# Nanobody mutations against a Chloroflexota response regulator

Target, a response regulator from Chloroflexota: MAKILLVEDDALIRDLIAYRLQNHHFDVVAASDGKEGVLLAKSENPDLILMDMRMPIMDGWEATEQIKTWPPTATIPIIALTAQSAAIVGQREMSVSYDGYAQKPVEFKRLLTQIESLIQQRIVA

Starting nanobody, numbered sequentially along the chain: QVQLVESGGGLVQAGGSLRLSCVVSGSDIAKSHSGWYRQAPGKQRELVAAIYIKTPPDYVDSVKGRFTISKDNAKKTVYLQMNSLKPEDTADYFCNLGATTRARRRVWGQGTQVTVSS

Predicted complex (target, then binder):
Amino acid sequence: MAKILLVEDDALIRDLIAYRLQNHHFDVVAASDGKEGVLLAKSENPDLILMDMRMPIMDGWEATEQIKTWPPTATIPIIALTAQSAAIVGQREMSVSYDGYAQKPVEFKRLLTQIESLIQQRIVA
Amino acid sequence: QVQLVESGGGLVQAGGSLRLSCVVSGSDIAKSHSGWYRQAPGKQRELVAAIYIKTPPDYVDSVKGRFTISKDNAKKTVYLQMNSLKPEDTADYFCNLGATTRARRRVWGQGTQVTVSS
Repeated sequence: MAKILLVEDDALIRDLIAYRLQNHHFDVVAASDGKEGVLLAKSENPDLILMDMRMPIMDGWEATEQIKTWPPTATIPIIALTAQSAAIVGQREMSVSYDGYAQKPVEFKRLLTQIESLIQQRIVA
Repeated sequence: QVQLVESGGGLVQAGGSLRLSCVVSGSDIAKSHSGWYRQAPGKQRELVAAIYIKTPPDYVDSVKGRFTISKDNAKKTVYLQMNSLKPEDTADYFCNLGATTRARRRVWGQGTQVTVSS
């Protein structure tokens, strides 16, 4: 059973996405901000991370950079979740990049396809 | 400080209807997501429905088509209209707000008990 780390500061969106992922047989670990997300990425070693970009304490850009530059977690695929376009998300200067992108409101079937593809690519790589 | 007061629960026959209300003080529900949760005896509290600021509401599969979440920003009230009730809908019902950047802890009200008899 693949483990997904969901990093989302809105409790209702977090609970809904977790509910839908669990119905598709994923094990879900949830974080409410980027700092908790980084800690759980290291401790839980998830197969994929869903990362909201705008969060308190530590935003998704900072969290992604920390995860992707730490060798034990650097290969975990990260899908950016945001209300903003991919161009706006990419304006933040970073040394790393996302593996996928989903604009809110999230179309779950499309998100699920991305999740499955990225997990499969990691397994065969 | 955020306070949530749920009401509208009671005893109803299967197939019946109830409308739950949640009066919110200390926060502006026009600027947050809102939702209803339920907790059956011996089970974990789980999401039932969510209403967002700008997008259509969302529902868990077991209640879709039977329940409707709505809100009245002027009355600071979130509603759950429950139709075609089933015994498995029996639970304590709680409302909650989406934690935006300023709220660090979730606050729960006392809930309102819904009992659906067969």

All structures and binding outcomes here are predictions drawn from modelled interfaces, not measurements.

## Step 1: Gly98→Phe

With Gly98→Phe in CDR3, the nanobody was expected to be a weaker binder than the starting design, which served as the reference. Neither version could be placed reliably on the target, so no contacts explained what the aromatic ring had cost. Gly98 stayed.

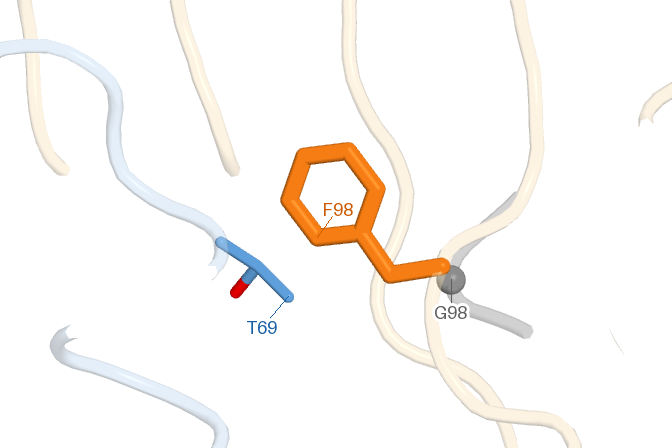
Gly98→Phe near target Thr69, with the old binder laid onto the new pose; in close-ups the old side chain is gray, the new one orange and target residues blue. These views use one predicted model apiece and draw its polar contacts as dashes; some don't hold up in repeat predictions, and the text doesn't count them.

## Step 2: Pro56→Val

Pro56→Val in the binder's CDR2 improved the modelled interface greatly. The nanobody now settled into a defined position, with Val56 resting against Pro105 in a target loop. Valine's branched, nonpolar side chain suits a proline ring, and removing the binder's own proline may also have freed CDR2 to adjust its backbone. This design became the reference.

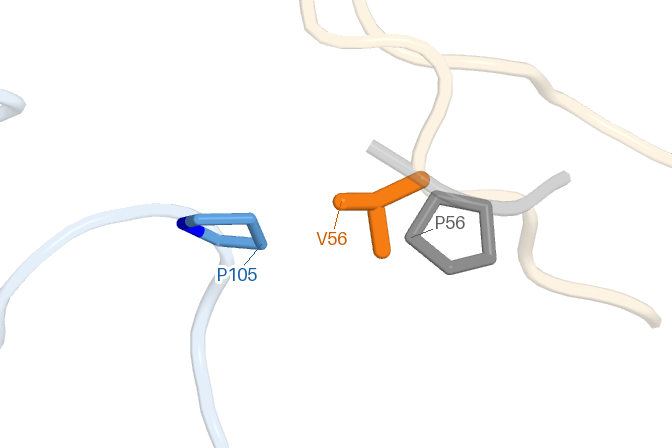
Pro56→Val with target Pro105.

## Step 3: Gly35→Asn and Tyr59→Trp

The modelled interface deteriorated sharply with Gly35→Asn in CDR1 and Tyr59→Trp in CDR2, and the binding position became uncertain. In the reference, Gly35 grazed target Leu12, while Tyr59 made a backbone hydrogen bond to target Arg20. Asparagine may have been too bulky beside the leucine, but the tryptophan could also have contributed. Neither was kept.

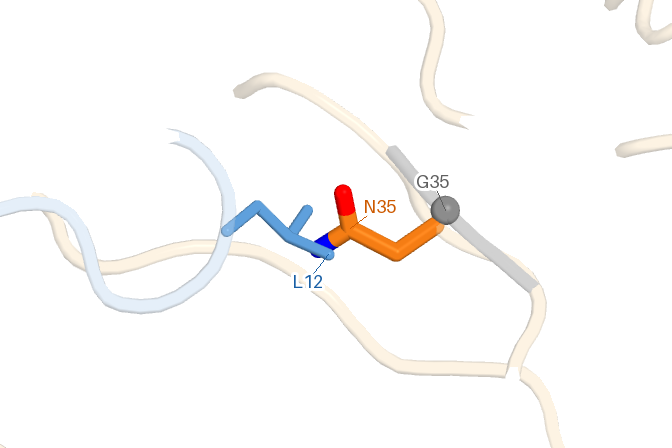
Gly35→Asn with target Leu12, the variant laid onto the earlier design's pose.

## Step 4: Asp58→Val and Arg106→Lys

Combining Asp58→Val in CDR2 with Arg106→Lys in CDR3 gave a design expected to be a much weaker binder, with no dependable placement. Asp58 had lain against target Leu16 and formed a salt bridge with Arg20; binder Arg106 had lain against target Ala11 and formed another with Asp15.

Valine cannot make a salt bridge, and lysine keeps the charge but lacks arginine's broad hydrogen-bonding group. Disturbing both pairings at once was a plausible cause, and the reference stood.

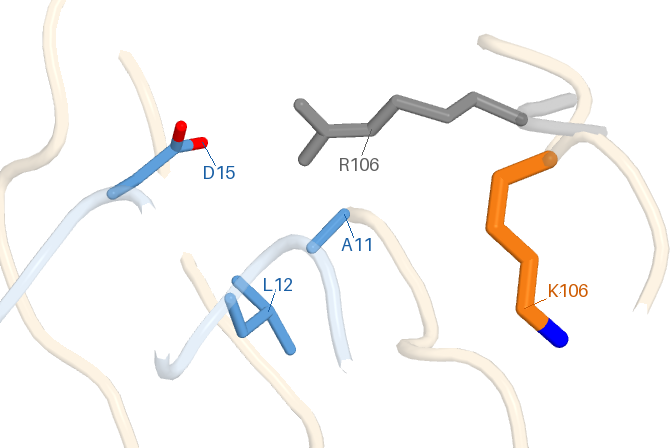
Arg106→Lys with target Ala11, Leu12 and Asp15, the variant laid onto the earlier design's pose.

## Step 5: Gly35→Ala

Gly35→Ala alone made the modelled interface deteriorate severely. A single added methyl group, where glycine had only brushed target Leu12, was enough to leave the docking uncertain. Together with step 3, this suggested that the position had no room for a side chain or needed glycine's backbone freedom. Gly35 was retained.

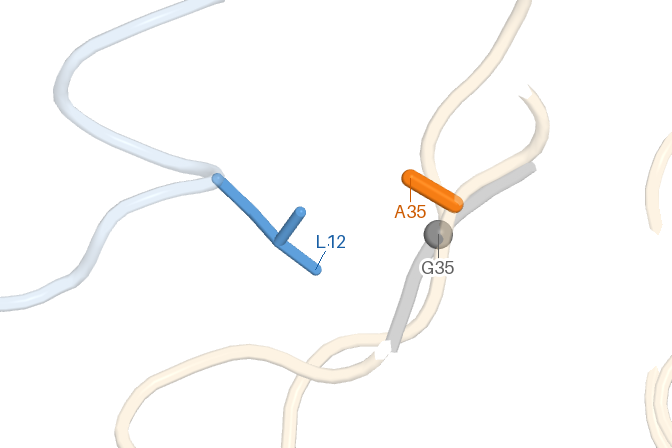
Gly35→Ala with target Leu12.

## Step 6: Tyr59→Glu and Gly98→Trp

A much weaker binder was expected from Tyr59→Glu plus Gly98→Trp, and no convincing complex emerged. Tyr59's backbone hydrogen bond to target Arg20 could in principle have survived a side-chain swap. Gly98, however, had skimmed target Asp10 and Leu12, where tryptophan might not fit. The two effects could not be separated, and both mutations were dropped.

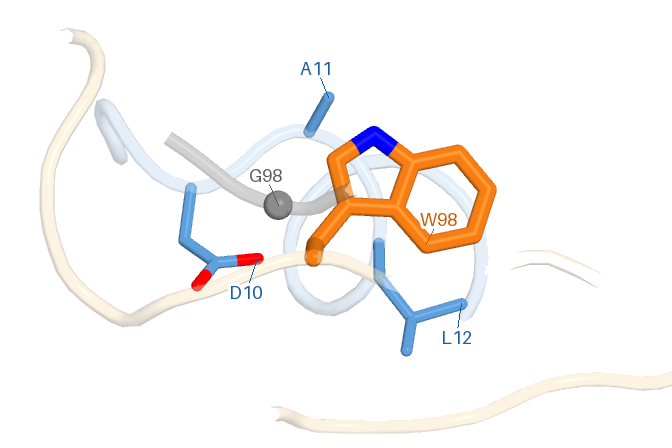
Gly98→Trp with target Asp10, Ala11 and Leu12.

## Step 7: His33→Asn and Asn96→Ala

His33→Asn in CDR1 and Asn96→Ala in CDR3 together improved the modelled interface. His33 had leaned on target Asp10 and Ile13. Asn33 kept the Ile13 contact and made a hydrogen bond to Asp10, a natural pairing of amide and carboxylate. Position 96 made only glancing contact with target Leu12 before and after.

The hydrogen bond was the most visible gain, although neither mutation was tested alone. Both entered the reference.

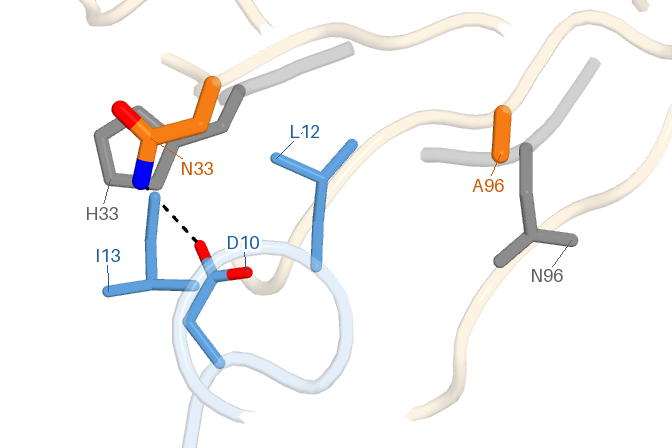
His33→Asn and Asn96→Ala with target Asp10, Leu12 and Ile13.

## Step 8: Tyr52→Leu

Tyr52→Leu in CDR2 left the modelled interface about as good as before. Tyrosine had spanned target Ile13, Leu16 and Pro105, whereas leucine covered Leu12, Ile13 and Leu16.

Neighbouring contacts shifted too. Binder Thr55 replaced Val56 against target Pro105, Asn33 traded target Ile13 for Leu12, and Ala50 lost its contact with Leu12. Binder Arg106 also came near the like-charged target Arg14. This nonpolar patch apparently accepted either hydrophobic side chain, but with no net gain Tyr52 stayed.

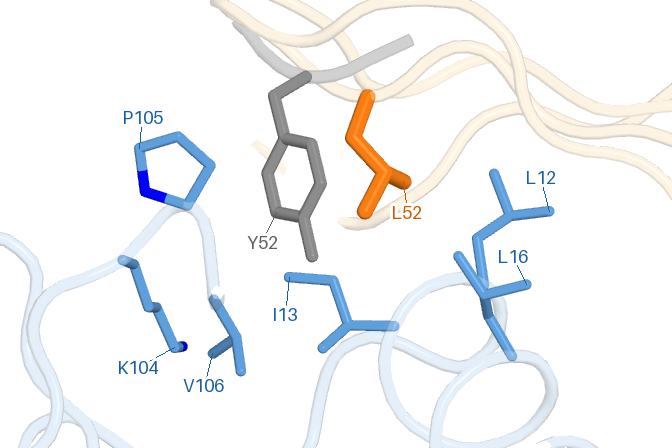
Tyr52→Leu with target Leu12, Ile13, Leu16, Lys104, Pro105 and Val106.

## Step 9: Ala96→Ile and Gly98→Tyr

With Ala96→Ile and Gly98→Tyr, the design was expected to be a far weaker binder and could no longer be positioned with confidence. Both original residues had lightly contacted target Leu12, and Gly98 also Asp10. Such faint contacts need not mean there is space to fill, and enlarging both residues may have pushed CDR3 off the target. The pair was discarded.

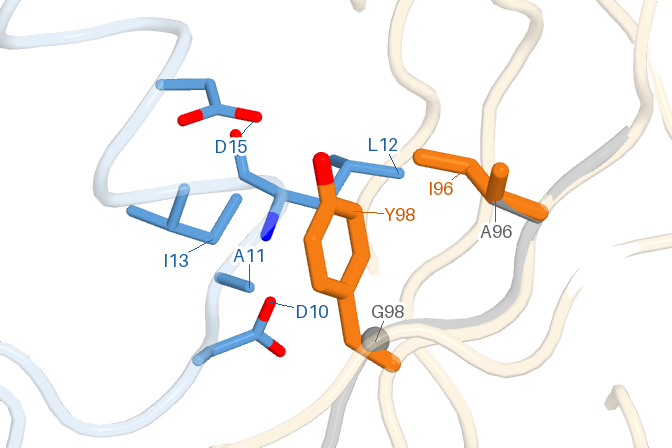
Gly98→Tyr and Ala96→Ile with target Asp10, Ala11, Leu12, Ile13 and Asp15, the variant laid onto the earlier design's pose.

## Step 10: Asn33→Ser and Arg104→Ile

Asn33→Ser with Arg104→Ile in CDR3 caused a large deterioration in the modelled interface, leaving no reliable binding position. Serine may have been too short to reproduce Asn33's contacts with target Asp10 and Ile13. Binder Arg104 had rested on target Pro56, and isoleucine removed both its reach and its charge. Either change could have mattered, and neither went forward.

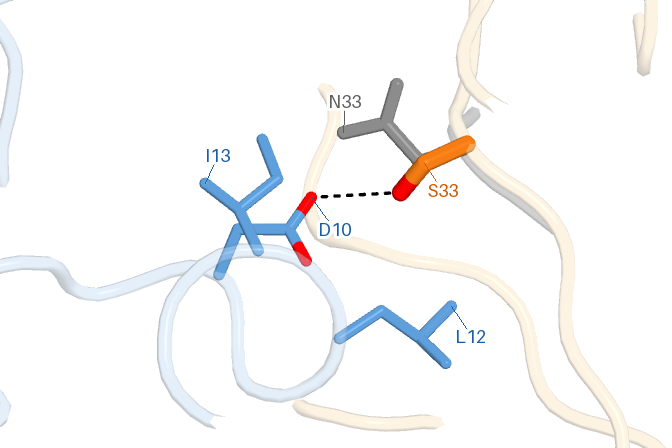
Asn33→Ser with target Asp10, Leu12 and Ile13.

## Step 11: Asn33→Asp and Asp58→Thr

The variant carrying Asn33→Asp and Asp58→Thr was expected to be a much weaker binder, and its placement was unresolved. Aspartate has asparagine's shape but would put a negative charge beside target Asp10 in place of a hydrogen-bond donor. Threonine, meanwhile, removed the charge that had paired with target Arg20. Both changes looked electrostatically unfavourable, and the reference remained.

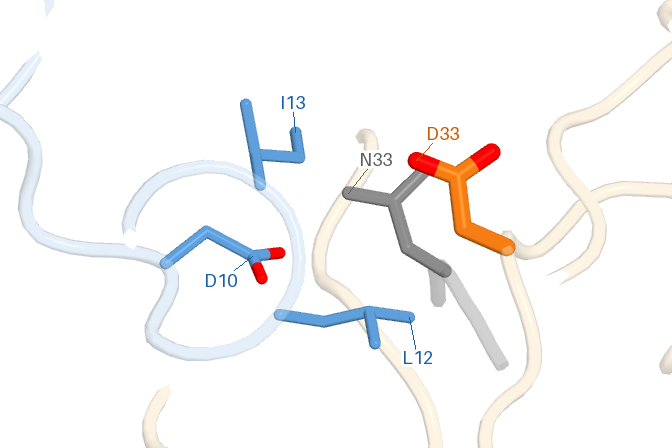
Asn33→Asp with target Asp10, Leu12 and Ile13.

## Step 12: Asn33→Val and Gly98→Ala

Under Asn33→Val and Gly98→Ala, the modelled interface deteriorated heavily and the docking became doubtful. Valine might suit target Ile13, but its side chain cannot hydrogen-bond to Asp10 as Asn33 had. Alanine added bulk where Gly98 had passed close to target Asp10 and Leu12. Their separate costs were unknown, and both were set aside.

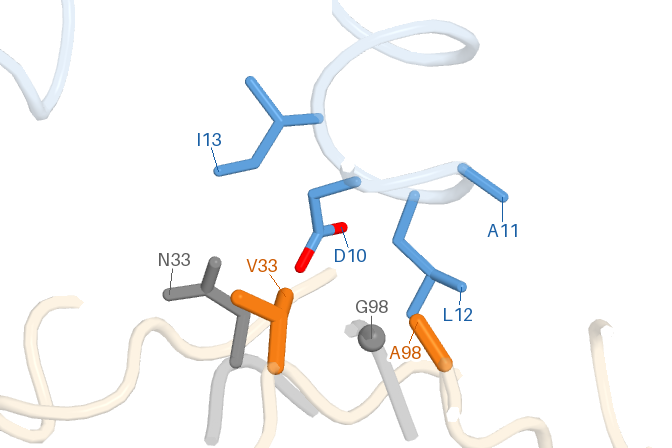
Asn33→Val and Gly98→Ala with target Asp10, Ala11, Leu12 and Ile13.

## Step 13: Tyr52→Asn and Gly98→Ser

Tyr52→Asn plus Gly98→Ser was expected to make a far weaker binder, although the complex remained defined. Ser98 gained a hydrogen bond to target Asp10, but binder Ala99 lost its backbone hydrogen bond to the same residue. Asn52 merely brushed target Pro105, giving up tyrosine's contacts with Ile13 and Leu16.

Binder Ala50 and Val56 also lost their hold on target Leu12 and Pro105, respectively, and binder Arg106 approached target Arg14. Given leucine's tolerance in step 8, lost hydrophobic coverage was a likely contributor. Neither mutation was adopted.

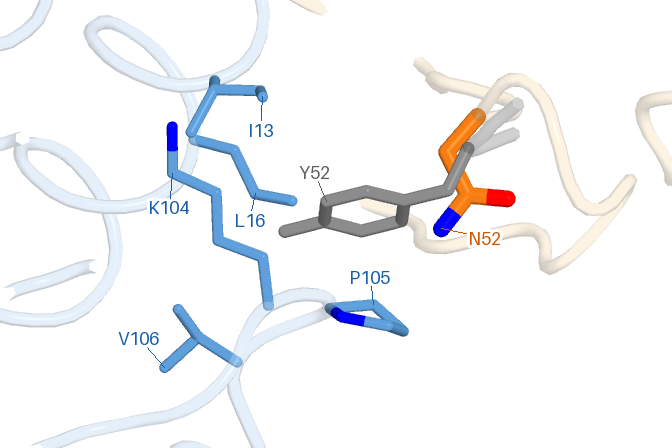
Tyr52→Asn with target Ile13, Leu16, Lys104, Pro105 and Val106.

## Step 14: Asn33→Gly

On its own, Asn33→Gly made the modelled interface deteriorate drastically, with no trustworthy placement left. Glycine removed the side chain that had hydrogen-bonded to target Asp10 and rested against Ile13, and it may also have loosened CDR1. This isolated position 33 as important, so asparagine stayed.

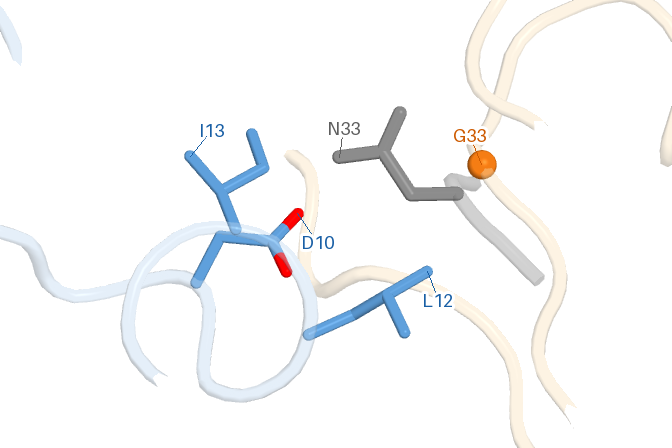
Asn33→Gly with target Asp10, Leu12 and Ile13.

## Step 15: Ala50→Gly

Ala50→Gly in CDR2 yielded a design expected to be a much weaker binder. The nanobody still docked, but alanine's snug contact with target Leu12 gave way to faint contacts with Leu12 and Leu16. The methyl group probably filled a small hydrophobic gap, and Ala50 was kept.

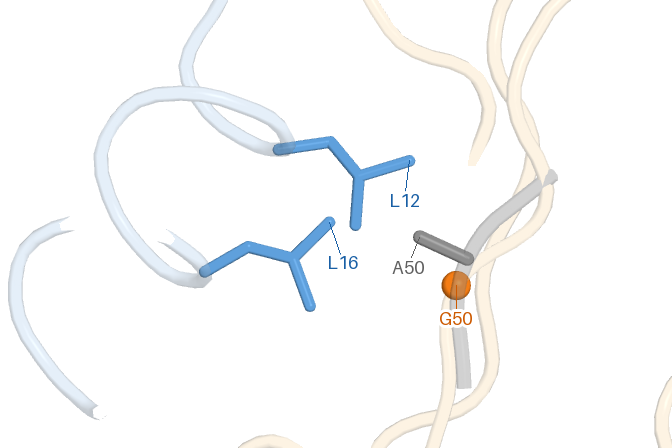
Ala50→Gly with target Leu12 and Leu16.

## Step 16: Ser32→Asn and Asp58→Glu

The modelled interface improved with Ser32→Asn in the binder's CDR1 and Asp58→Glu in CDR2. Binder position 32 had no steady target contact either way, and Glu58 preserved both the Leu16 contact and the Arg20 salt bridge.

The visible changes lay elsewhere. Binder Asn33 settled against target Asp10, Gly98 formed a backbone-to-backbone hydrogen bond with target Ala11, and binder Arg104 hydrogen-bonded to target Ser32. Binder Ala99 lost its packing and backbone hydrogen bond with target Asp10. Glutamate's extra reach may have allowed a better seating, but neither mutation could be credited alone. Both joined the reference.

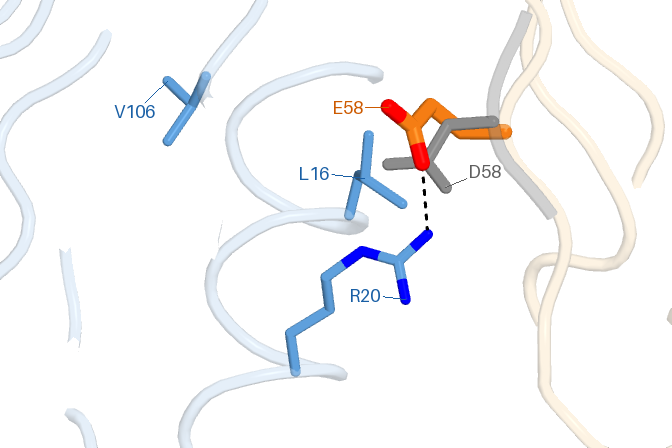
Asp58→Glu with target Leu16, Arg20 and Val106.

## Step 17: Gly98→Lys

Gly98→Lys was expected to produce a far weaker binder, and the model lost its clear binding position. Although lysine might seem suited to target Asp9 and Asp10, Gly98 had been hydrogen-bonded to target Ala11 through the two backbones. A long side chain probably obstructed that close approach, so glycine stayed.

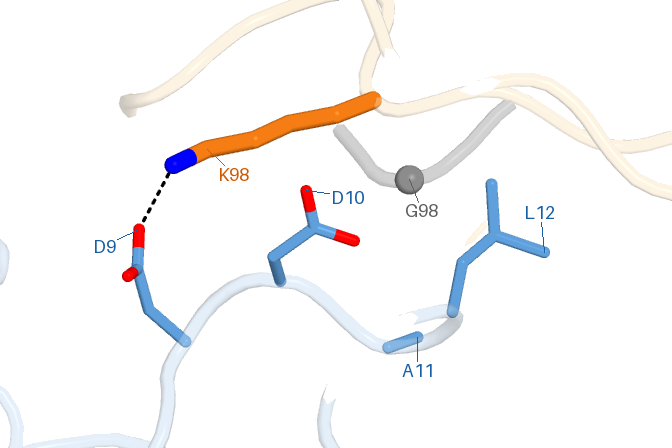
Gly98→Lys with target Asp9, Asp10, Ala11 and Leu12.

## The resulting design and what the target wants

The best design came from step 16 and carried Ser32→Asn, His33→Asn, Pro56→Val, Asp58→Glu and Asn96→Ala. It had a confidently modelled interface and was expected to be a far stronger binder than the start.

Final sequence: QVQLVESGGGLVQAGGSLRLSCVVSGSDIAKNNSGWYRQAPGKQRELVAAIYIKTVPEYVDSVKGRFTISKDNAKKTVYLQMNSLKPEDTADYFCALGATTRARRRVWGQGTQVTVSS

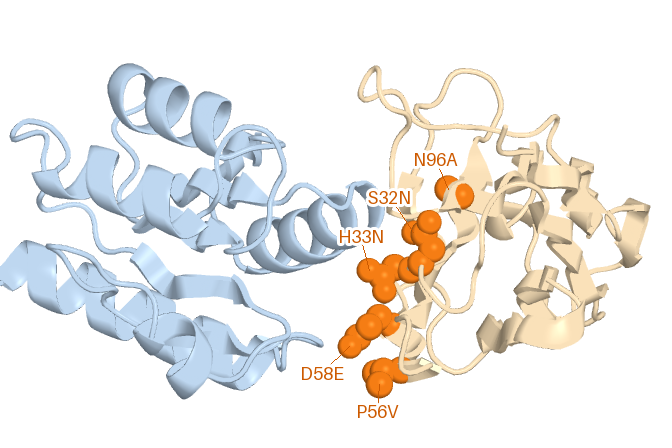
The whole final complex, with the target pale blue, the binder pale orange and side chains that differ from the start as orange spheres.

The predictions favoured hydrophobic coverage of target Leu12, Ile13, Leu16 and Pro105. That meant tyrosine or leucine at binder position 52, valine at 56 and alanine rather than glycine at 50.

Around that patch, they favoured matched polar partners: binder Asn33 for target Asp10, an acidic residue at 58 for target Arg20, and binder Arg106 for target Asp15. In the final model, binder Arg104 also hydrogen-bonded to target Ser32 and formed a salt bridge with target Asp33, while the backbone hydrogen bond between Tyr59 and target Arg20 persisted. Untested framework residues completed the interface, with Tyr37 at target Asp15, Leu47 at Asp15 and Leu16, and Val60 and Asp61 at Tyr19.

Where the binder passed closest to target Asp10, Ala11 and Leu12, the predictions favoured glycine at 35 and 98. They argued against adding side chains there or stripping those at 33 and 50. Less certainly, because the mutations came in pairs, they also disfavoured a bulky residue at 96, a small polar one at 52 and loss of the negative charge at 58.